Designing a nanobody against a CBM-cenC domain-containing protein

The target is a CBM-cenC domain-containing protein from Bacteroidota.

Target sequence: MNNFECQQNYAVVCCITTEIVTNPYKTGINTSASVLKVTDNGTDAWDALVFDLGAAINLSTKNKLKIKIYSTKAVPLLAKLEGGSSGAKEVWGAITTANAWTEYTFDFSDQSAANHKKIVLFFNGGASDGTATDIYYIDDLKWE

Starting nanobody, numbered sequentially along the chain: EVQLVESGGGLVQAGGSLRLSCVASGITLSDDFLAWYRQPPGNERDWVATIVNDDTFYADSVKGRFTVSRDNAKNTLYLQMNSLEPEDTATYYCWDQKHRIWGQGTLVTVSS

This is the structural model for those sequences.
């Protein structure tokens, strides 16, 4: 799993929508033609993007989650693995760079035996500020 | 009963420093997600810094100048702000994700 091609194994949880769009910011580390646009429509709820893979993720050797993100705002970002033989694993991070494609890394090296099946991303950590819409562009979700 | 109270804001010249405090009452600050946000005049509330357990995260605009920390004995979250710039002018809010509460805010004005 490494990009947003024709196979789309993801879903959304309350108050976000997604769409594959022409990349509006073909610059820097991401000149791909298409990217996933994530729109946060809710102000008071956890907004989550869920990749339901349907099978256990092999984390024995490649266990660092990588994702390229373009956002006009810096925000907290939680990556979570779940659906396996142990409880969900949460790794907090952040989209630290505004207005540039940047690759972020989430370390799940302690989860090789957990057989998780889902990757969950929470944008802005549930911190509602009353804004109507936040937009994140993401691409190249992969394990390294 | 449950509240977060920020203090330490004020007027400071560019290049100066301030330390903000956020004191919790009615709850105990824990290793959960705590953050500072700021709202510049006429603008949306922007994320500044987060502390989760011992890990800290910063927006690039403040990285290297601001330091978030926590003193559990005093039930207090801090933001040390150095090398302040006029664009740091904002009302600063602390936020406790677990309890989903905001503080009342403390105004920081950085003059050129």
């Amino acid at each position: 799993m490494n990009n947003f091609e024709c196979q789309q194994n993801y879903a959304v949880v309350c108050c976000i929508t997604t769409e594959i769009v022409t990349n509006p910011y073909k610059t820097g580390i991401n000149t791909s033609a298409s990217v996933l646009k994530v729109t946060d429509n809710g102000t008071d709820a956890w907004d989550a993007l869920v990749f339901d893979l349907g099978a256990a993720i092999n984390l024995s050797t490649k266990n660092k989650l990588k994702i390229k993100i373009y956002s006009t705002k810096a925000v907290p970002l939680l990556a979570k693995l779940e659906g396996g033989s142990s409880g969900a694993k949460e790794v907090w991070g952040a989209i630290t760079t505004a207005n540039a494609w940047t690759e972020y890394t989430f370390d799940f090296s302690d989860q090789s035996a957990a057989n998780h099946k889902k990757i969950v991303l929470f944008f802005n950590g549930g911190a509602s500020d009353g804004t109507a819409t936040d937009i994140y562009y993401i691409d190249d979700l992969k394990w390294e | 009963e449950v509240q977060l109270v920020e203090s330490g804001g004020g007027l400071v010249q560019a290049g100066g420093s301030l330390r903000l405090s956020c004191v919790a009452s009615g709850i105990t600050l824990s290793d959960d997600f705590l953050a500072w946000y700021r709202q510049p005049p006429g603008n949306e509330r922007d994320w500044v810094a987060t502390i989760v357990n011992d890990d800290t995260f910063y927006a690039d605009s403040v990285k290297g100048r601001f330091t978030v920390s926590r003193d559990n004995a005093k039930n207090t979250l801090y933001l040390q702000m150095n090398s302040l710039e006029p664009e740091d002018t904002a009302t600063y809010y602390c936020w406790d994700q677990k309890h989903r509460i905001w503080g009342q805010g403390t105004l920081v004005t950085v003059s050129s």

Every structure and outcome here is predicted, and none comes from a measurement.

1. The binder takes two swaps, Phe33 to Val in CDR1 and Arg100 to Leu in CDR3. Phe33 rests against target Pro76 and Trp92, while Arg100 grazes target Asp44 and Trp46. Introduce both and you get a steep decline in predicted binding. No reliable bound arrangement emerges, so neither swap can be singled out.

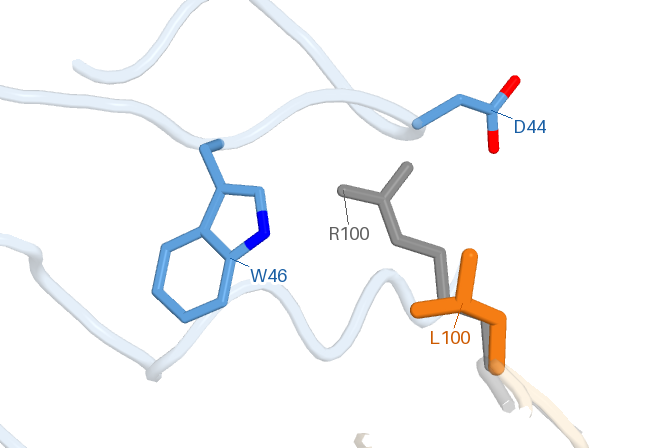
Arg100 to Leu, overlaid on the earlier design's pose, with the old side chain gray, the new one orange and target Asp44 and Trp46 blue. The close-ups each come from a single predicted structure, whose polar contacts are dashed; only those that persist from model to model count as bonds in the text.

2. Next come Tyr58 to Lys in CDR2 and Gln97 to Asp in CDR3. Tyr58 brushes target Thr96, and Gln97 lies against target Trp46 and Trp92. According to the prediction, the binder now holds the target better, so both swaps carry forward. Lys58 stays peripheral, while Asp97 keeps Trp46, leaves Trp92 and hydrogen-bonds to the backbone of target Gly126. That bond may help, though either swap could be responsible.

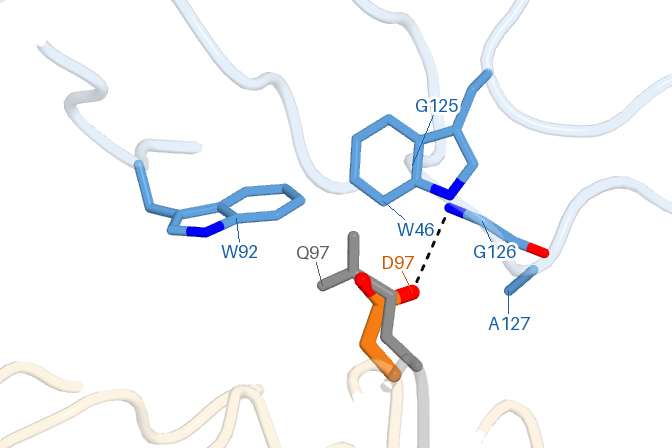
Gln97 to Asp, with target Trp46, Trp92 and Gly126.

3. Arg100 to Lys changes a binder residue that skims target Ala45 and Trp46. This variant is one to drop, with weaker predicted binding than the best design so far. Lys100 grazes only Trp46. Since the charge is unchanged, arginine's reach or flat tip may matter.

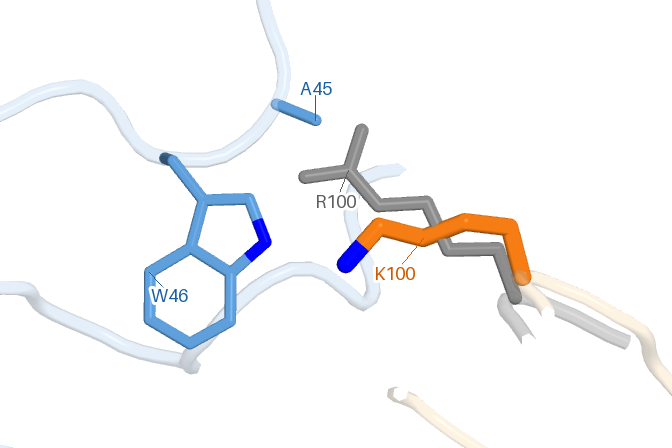
Arg100 to Lys, with target Ala45 and Trp46.

4. This design pairs Phe33 to Trp with Val52 to Lys in CDR2. Both old residues touch target Trp92, and Phe33 also meets target Pro76. Make these swaps and you get essentially no shift in predicted binding. The new side chains keep the same partners, suggesting room for larger residues, but neither is adopted.

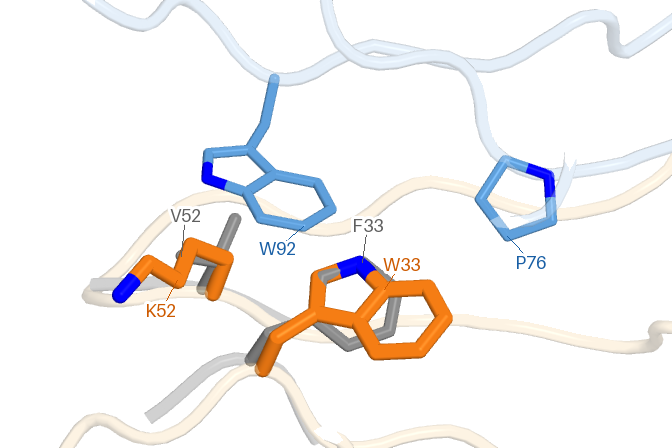
Phe33 to Trp and Val52 to Lys, with target Pro76 and Trp92.

5. Phe57 to Tyr adds a hydroxyl to a CDR2 ring lying along target Trp92, Gly93 and Ala94. The prediction says this makes the binder far worse at holding the target. Tyr57 gains a hydrogen bond to the Trp92 backbone but loses Ala94. Accommodating the polar hydroxyl may pull the ring out of a snug fit on this strand.

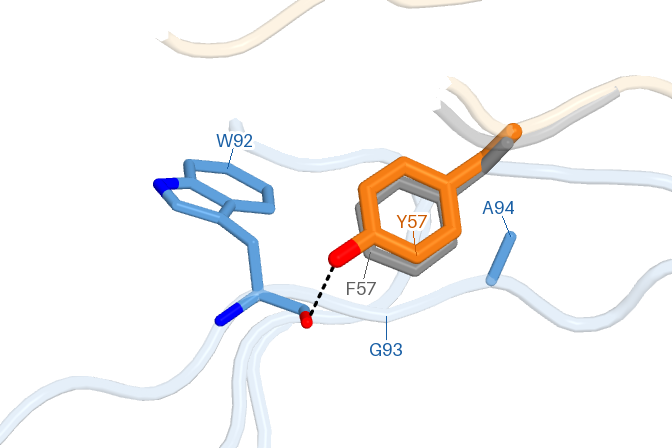
Phe57 to Tyr, with target Trp92, Gly93 and Ala94.

6. Ala59 to Glu puts a charge on a CDR2 residue in glancing contact with target Ala74 and Thr96. The variant is dropped, as it is expected to bind worse. Glu59 makes the same faint contacts, so they do not explain the decline.

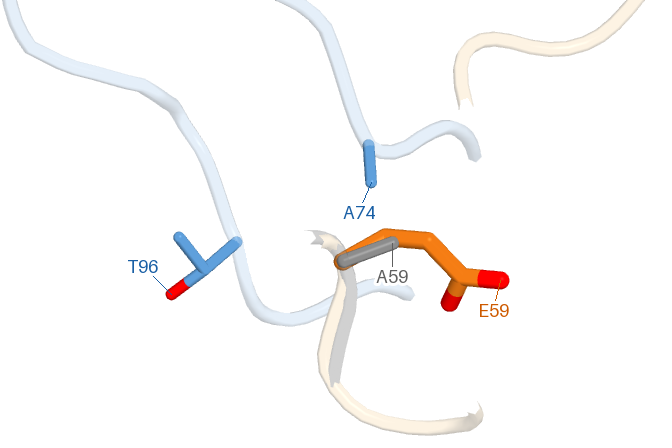
Ala59 to Glu, with target Ala74 and Thr96.

7. Phe57 to Ile replaces the binder's ring on target Trp92, Gly93 and Ala94 with a branched side chain. Introduce it and modelled binding declines. Ile57 retains only Gly93, suggesting that being hydrophobic is not enough to cover this strand.

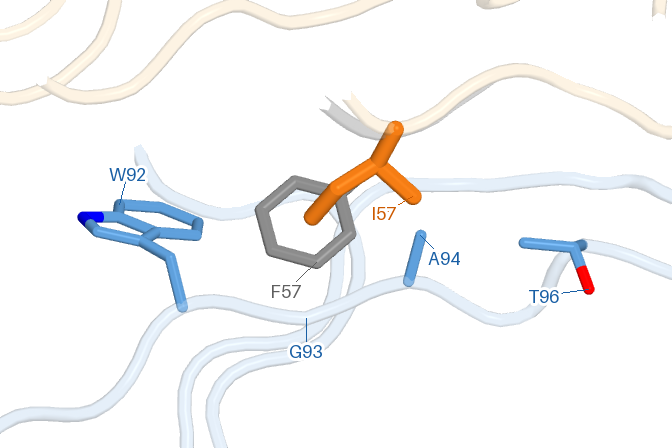
Phe57 to Ile, with target Trp92, Gly93, Ala94 and Thr96.

8. The binder receives Phe33 to Tyr and Asp97 to Gln. Phe33 sits on target Pro76 and Trp92, while Asp97 touches target Trp46 and bonds to the Gly126 backbone. By the prediction, the pair leaves the binder about as good as before, and it is not kept. Tyr33 preserves its contacts, and Gln97 trades the hydrogen bond for contact with Trp92. Gains and losses may cancel.

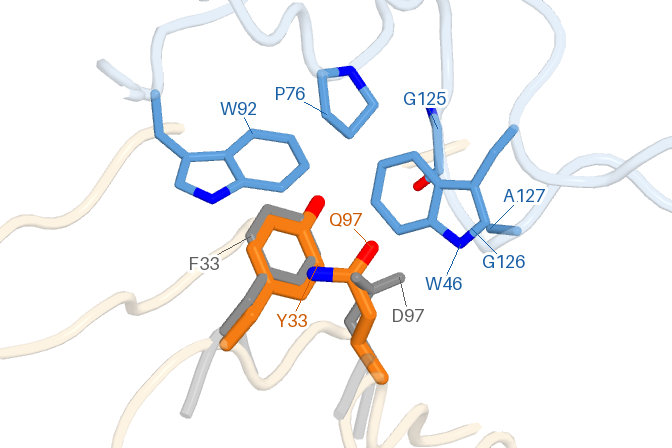
Asp97 to Gln and Phe33 to Tyr, with target Trp46, Pro76, Trp92 and Gly126.

9. Now Asp97 to Gln comes with Phe33 to Trp, starting from those same contacts. This variant is set aside for weaker predicted binding. Trp33 still meets target Pro76 and Trp92, but Gln97 touches only target Trp46. The hydrogen bond is lost with nothing in exchange, which may explain the difference from design 8.

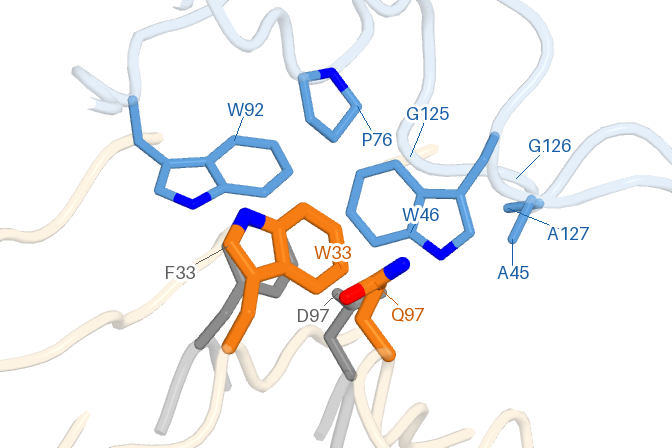
Phe33 to Trp and Asp97 to Gln, with target Trp46, Pro76, Trp92 and Gly126.

10. Asp97 to Glu lengthens the binder side chain that meets target Trp46 and the Gly126 backbone. Add that one carbon and you get an improvement in predicted binding, making this the best design so far. Glu97 keeps the hydrogen bond and moves from Trp46 to target Trp92. Its extra reach probably lets it engage Gly126 and Trp92 together.

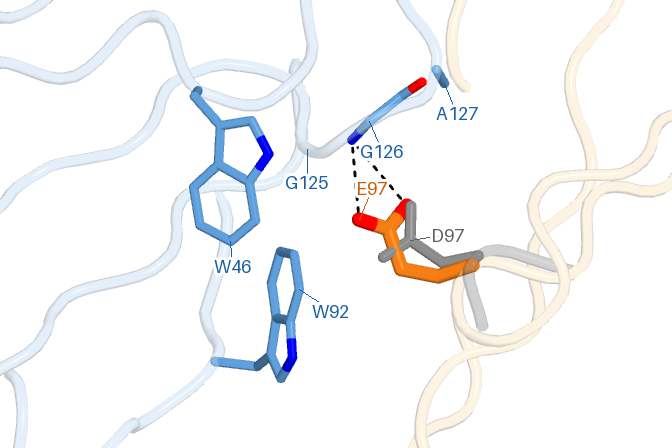
Asp97 to Glu, with target Trp46, Trp92 and Gly126.

11. Trp95 to Phe shrinks a CDR3 aromatic resting on target Gly126 and Ala127. According to the prediction, this loosens the binder's hold. Phe95 keeps both partners, but binder Glu97 loses its bond to Gly126. The larger ring may help position CDR3 against this target loop.

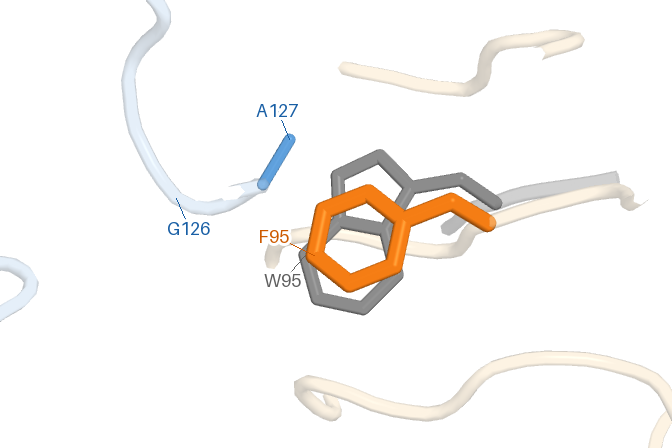
Trp95 to Phe, with target Gly126 and Ala127.

12. This design combines Phe33 to Trp with Arg100 to Glu. Phe33 contacts target Pro76 and Trp92, and Arg100 just reaches target Ala45. The variant is discarded, with poorer computed binding. Trp33 keeps its partners, Glu100 makes no lasting contact, and binder Glu97 loses both Trp92 and its bond to target Gly126. Either the added bulk or the reversed charge could be unsettling CDR3.

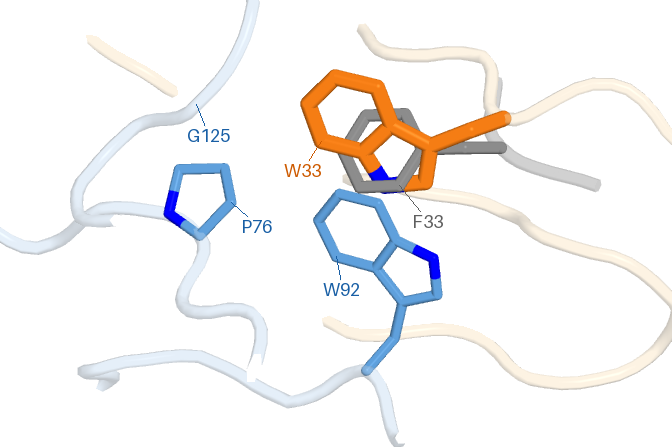
Phe33 to Trp, with target Pro76, Trp92 and Gly125.

13. The next binder swaps are Phe57 to Thr and Glu97 to Tyr. Phe57 covers target Trp92 through Ala94, while Glu97 links target Trp92 and Gly126. Introduce the pair and predicted binding falls sharply. The model finds no dependable placement, so there are no new contacts to read. The result fits the earlier sensitivity of Phe57, although Tyr97 may contribute.

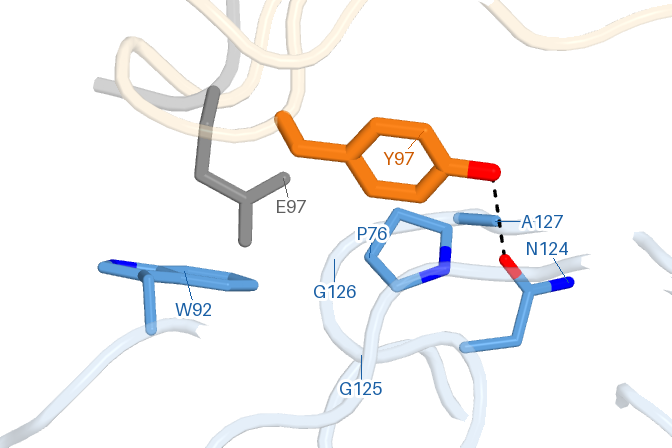
Glu97 to Tyr, with target Pro76, Trp92 and Asn124 through Ala127.

14. Glu97 to Leu removes the charge from the binder residue that touches target Trp92 and bonds to Gly126. The prediction has the binder holding about equally well, so Glu97 stays. Leu97 nestles against target Trp92 and Gly125. Elsewhere, binder Phe33 reaches Gly125, while binder Tyr37 and Trp95 gain hydrogen bonds to the backbones of target Asn124 and Gly125, respectively. These may offset the lost bond.

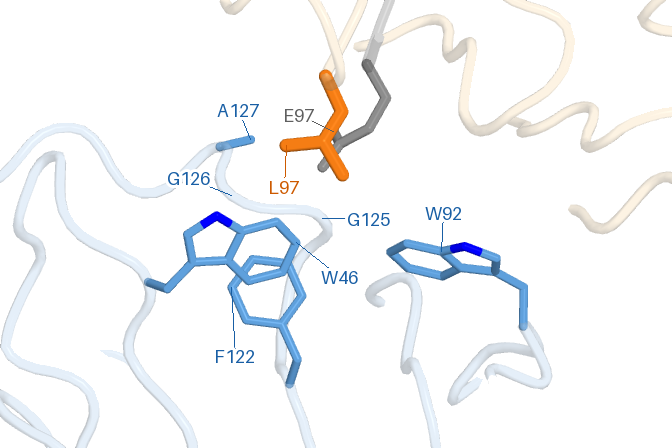
Glu97 to Leu, with target Trp92, Gly125 and Gly126.

15. Phe33 to Met arrives with Lys98 to Ala in CDR3. Phe33 leans on target Pro76 and Trp92, whereas Lys98 has no consistent target partner. This variant is a keeper, predicted to bind better, and both swaps carry forward. Met33 retains both contacts, and Ala98 stays off the interface. Binder Asp32 gains a hydrogen bond to Trp92, while binder Glu44 and Glu97 pick up target Ala132 and Gly125, respectively. The surfaces may settle closer together, though neither swap alone can take the credit.

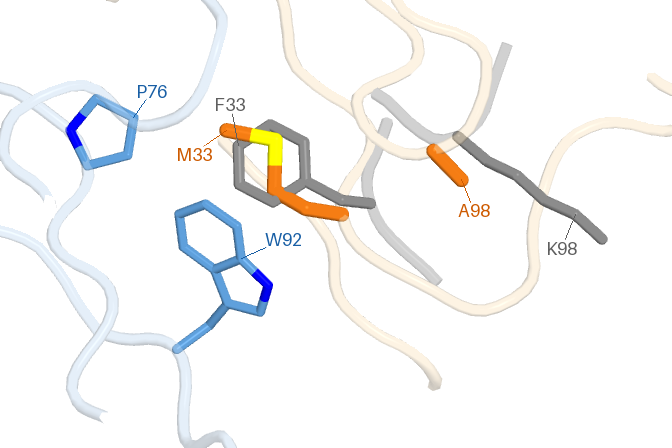
Phe33 to Met and Lys98 to Ala, with target Pro76 and Trp92.

16. The binder takes Lys58 to Arg and Arg100 to Ser. Lys58 brushes target Thr96, and Arg100 now rests against target Trp46. Make both swaps and you get weaker modelled binding. Arg58 remains peripheral, and Ser100 only grazes Trp46. Binder Asp32 loses its bond to target Trp92, and binder Tyr37 and Glu44 lose target Pro76 and Ala132. Shortening residue 100 is a plausible cause, but is not isolated here.

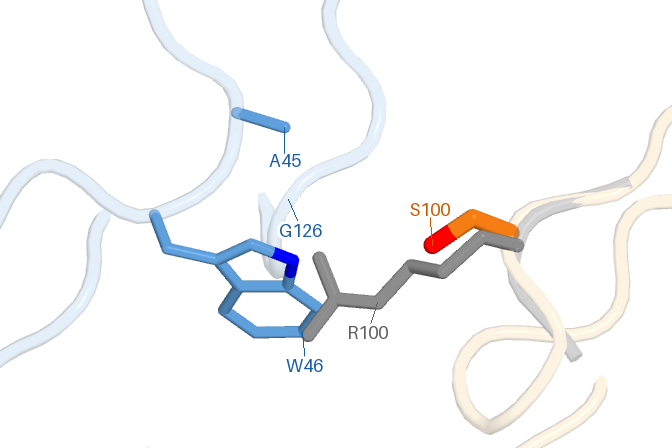
Arg100 to Ser, with target Ala45, Trp46 and Gly126.

17. Asp32 to Arg and Met33 to Phe alter neighbours in CDR1. Asp32 bonds to target Trp92 and sits near the similarly charged target Glu90, while Met33 touches target Pro76 and Trp92. According to the prediction, the binder becomes far worse at holding the target. Phe33 keeps both partners, but Arg32 finds no stable contact, even with Glu90. Binder Tyr37, Glu44 and Glu97 lose target Pro76, Ala132 and Gly125, respectively, suggesting that the pair disturbs the wider fit.

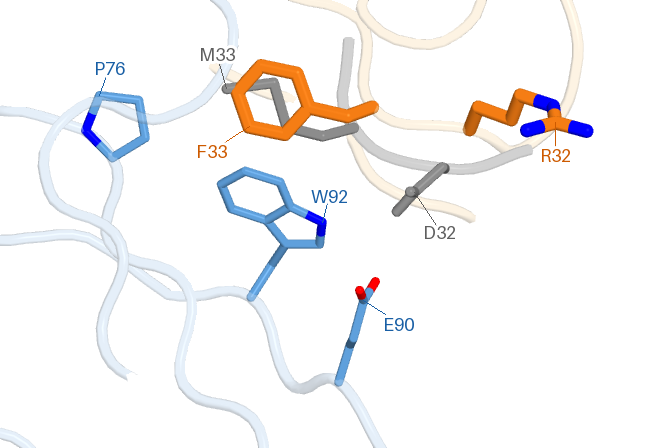
Met33 to Phe and Asp32 to Arg, with target Pro76, Glu90 and Trp92.

The best design overall is design 15, which is predicted to bind far better than the starting nanobody and has a confidently modelled interface. Its net swaps are Phe33 to Met, Tyr58 to Lys, Gln97 to Glu and Lys98 to Ala.

Final sequence: EVQLVESGGGLVQAGGSLRLSCVASGITLSDDMLAWYRQPPGNERDWVATIVNDDTFKADSVKGRFTVSRDNAKNTLYLQMNSLEPEDTATYYCWDEAHRIWGQGTLVTVSS

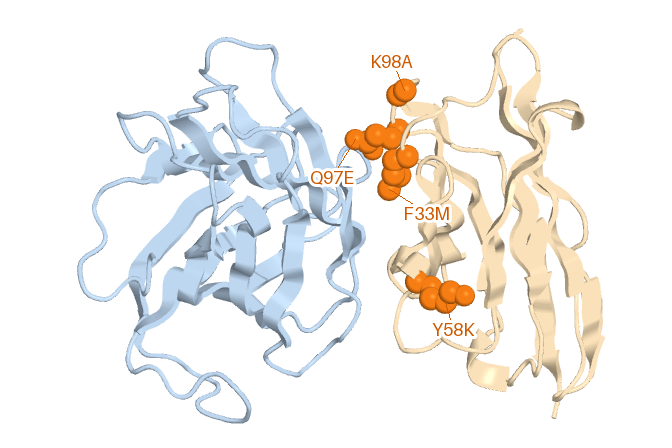
The final complex, with the target pale blue, the binder pale orange and side chains that differ from the start as orange spheres.

The predictions favor a binder that surrounds target Trp92 and grips the loop from Asn124 to Ala127. Around Trp92, that means a nonpolar phenyl ring at binder position 57, a hydrogen-bonding Asp32, and packing from Val52 and a sizeable hydrophobic residue at 33, methionine in the best design. In CDR3, they favor tryptophan at 95, arginine at 100 near target Trp46, and a residue at 97 that reaches both Trp92 and the loop, as glutamate and leucine do.

The binder's framework supplies further contacts, though no swap tests them: Tyr37 bonds to target Asn124, Glu44 forms a salt bridge with target Lys73, Trp47 covers target Ala74 through Pro76, Asp60 bonds to target Thr96 and Thr97, and Trp102 meets target Ala127.

The predictions argue against tyrosine or isoleucine at binder position 57, a smaller ring at 95, glutamate at 59 and even lysine at 100. Arginine at 32, tried only in a pair, also looks best avoided.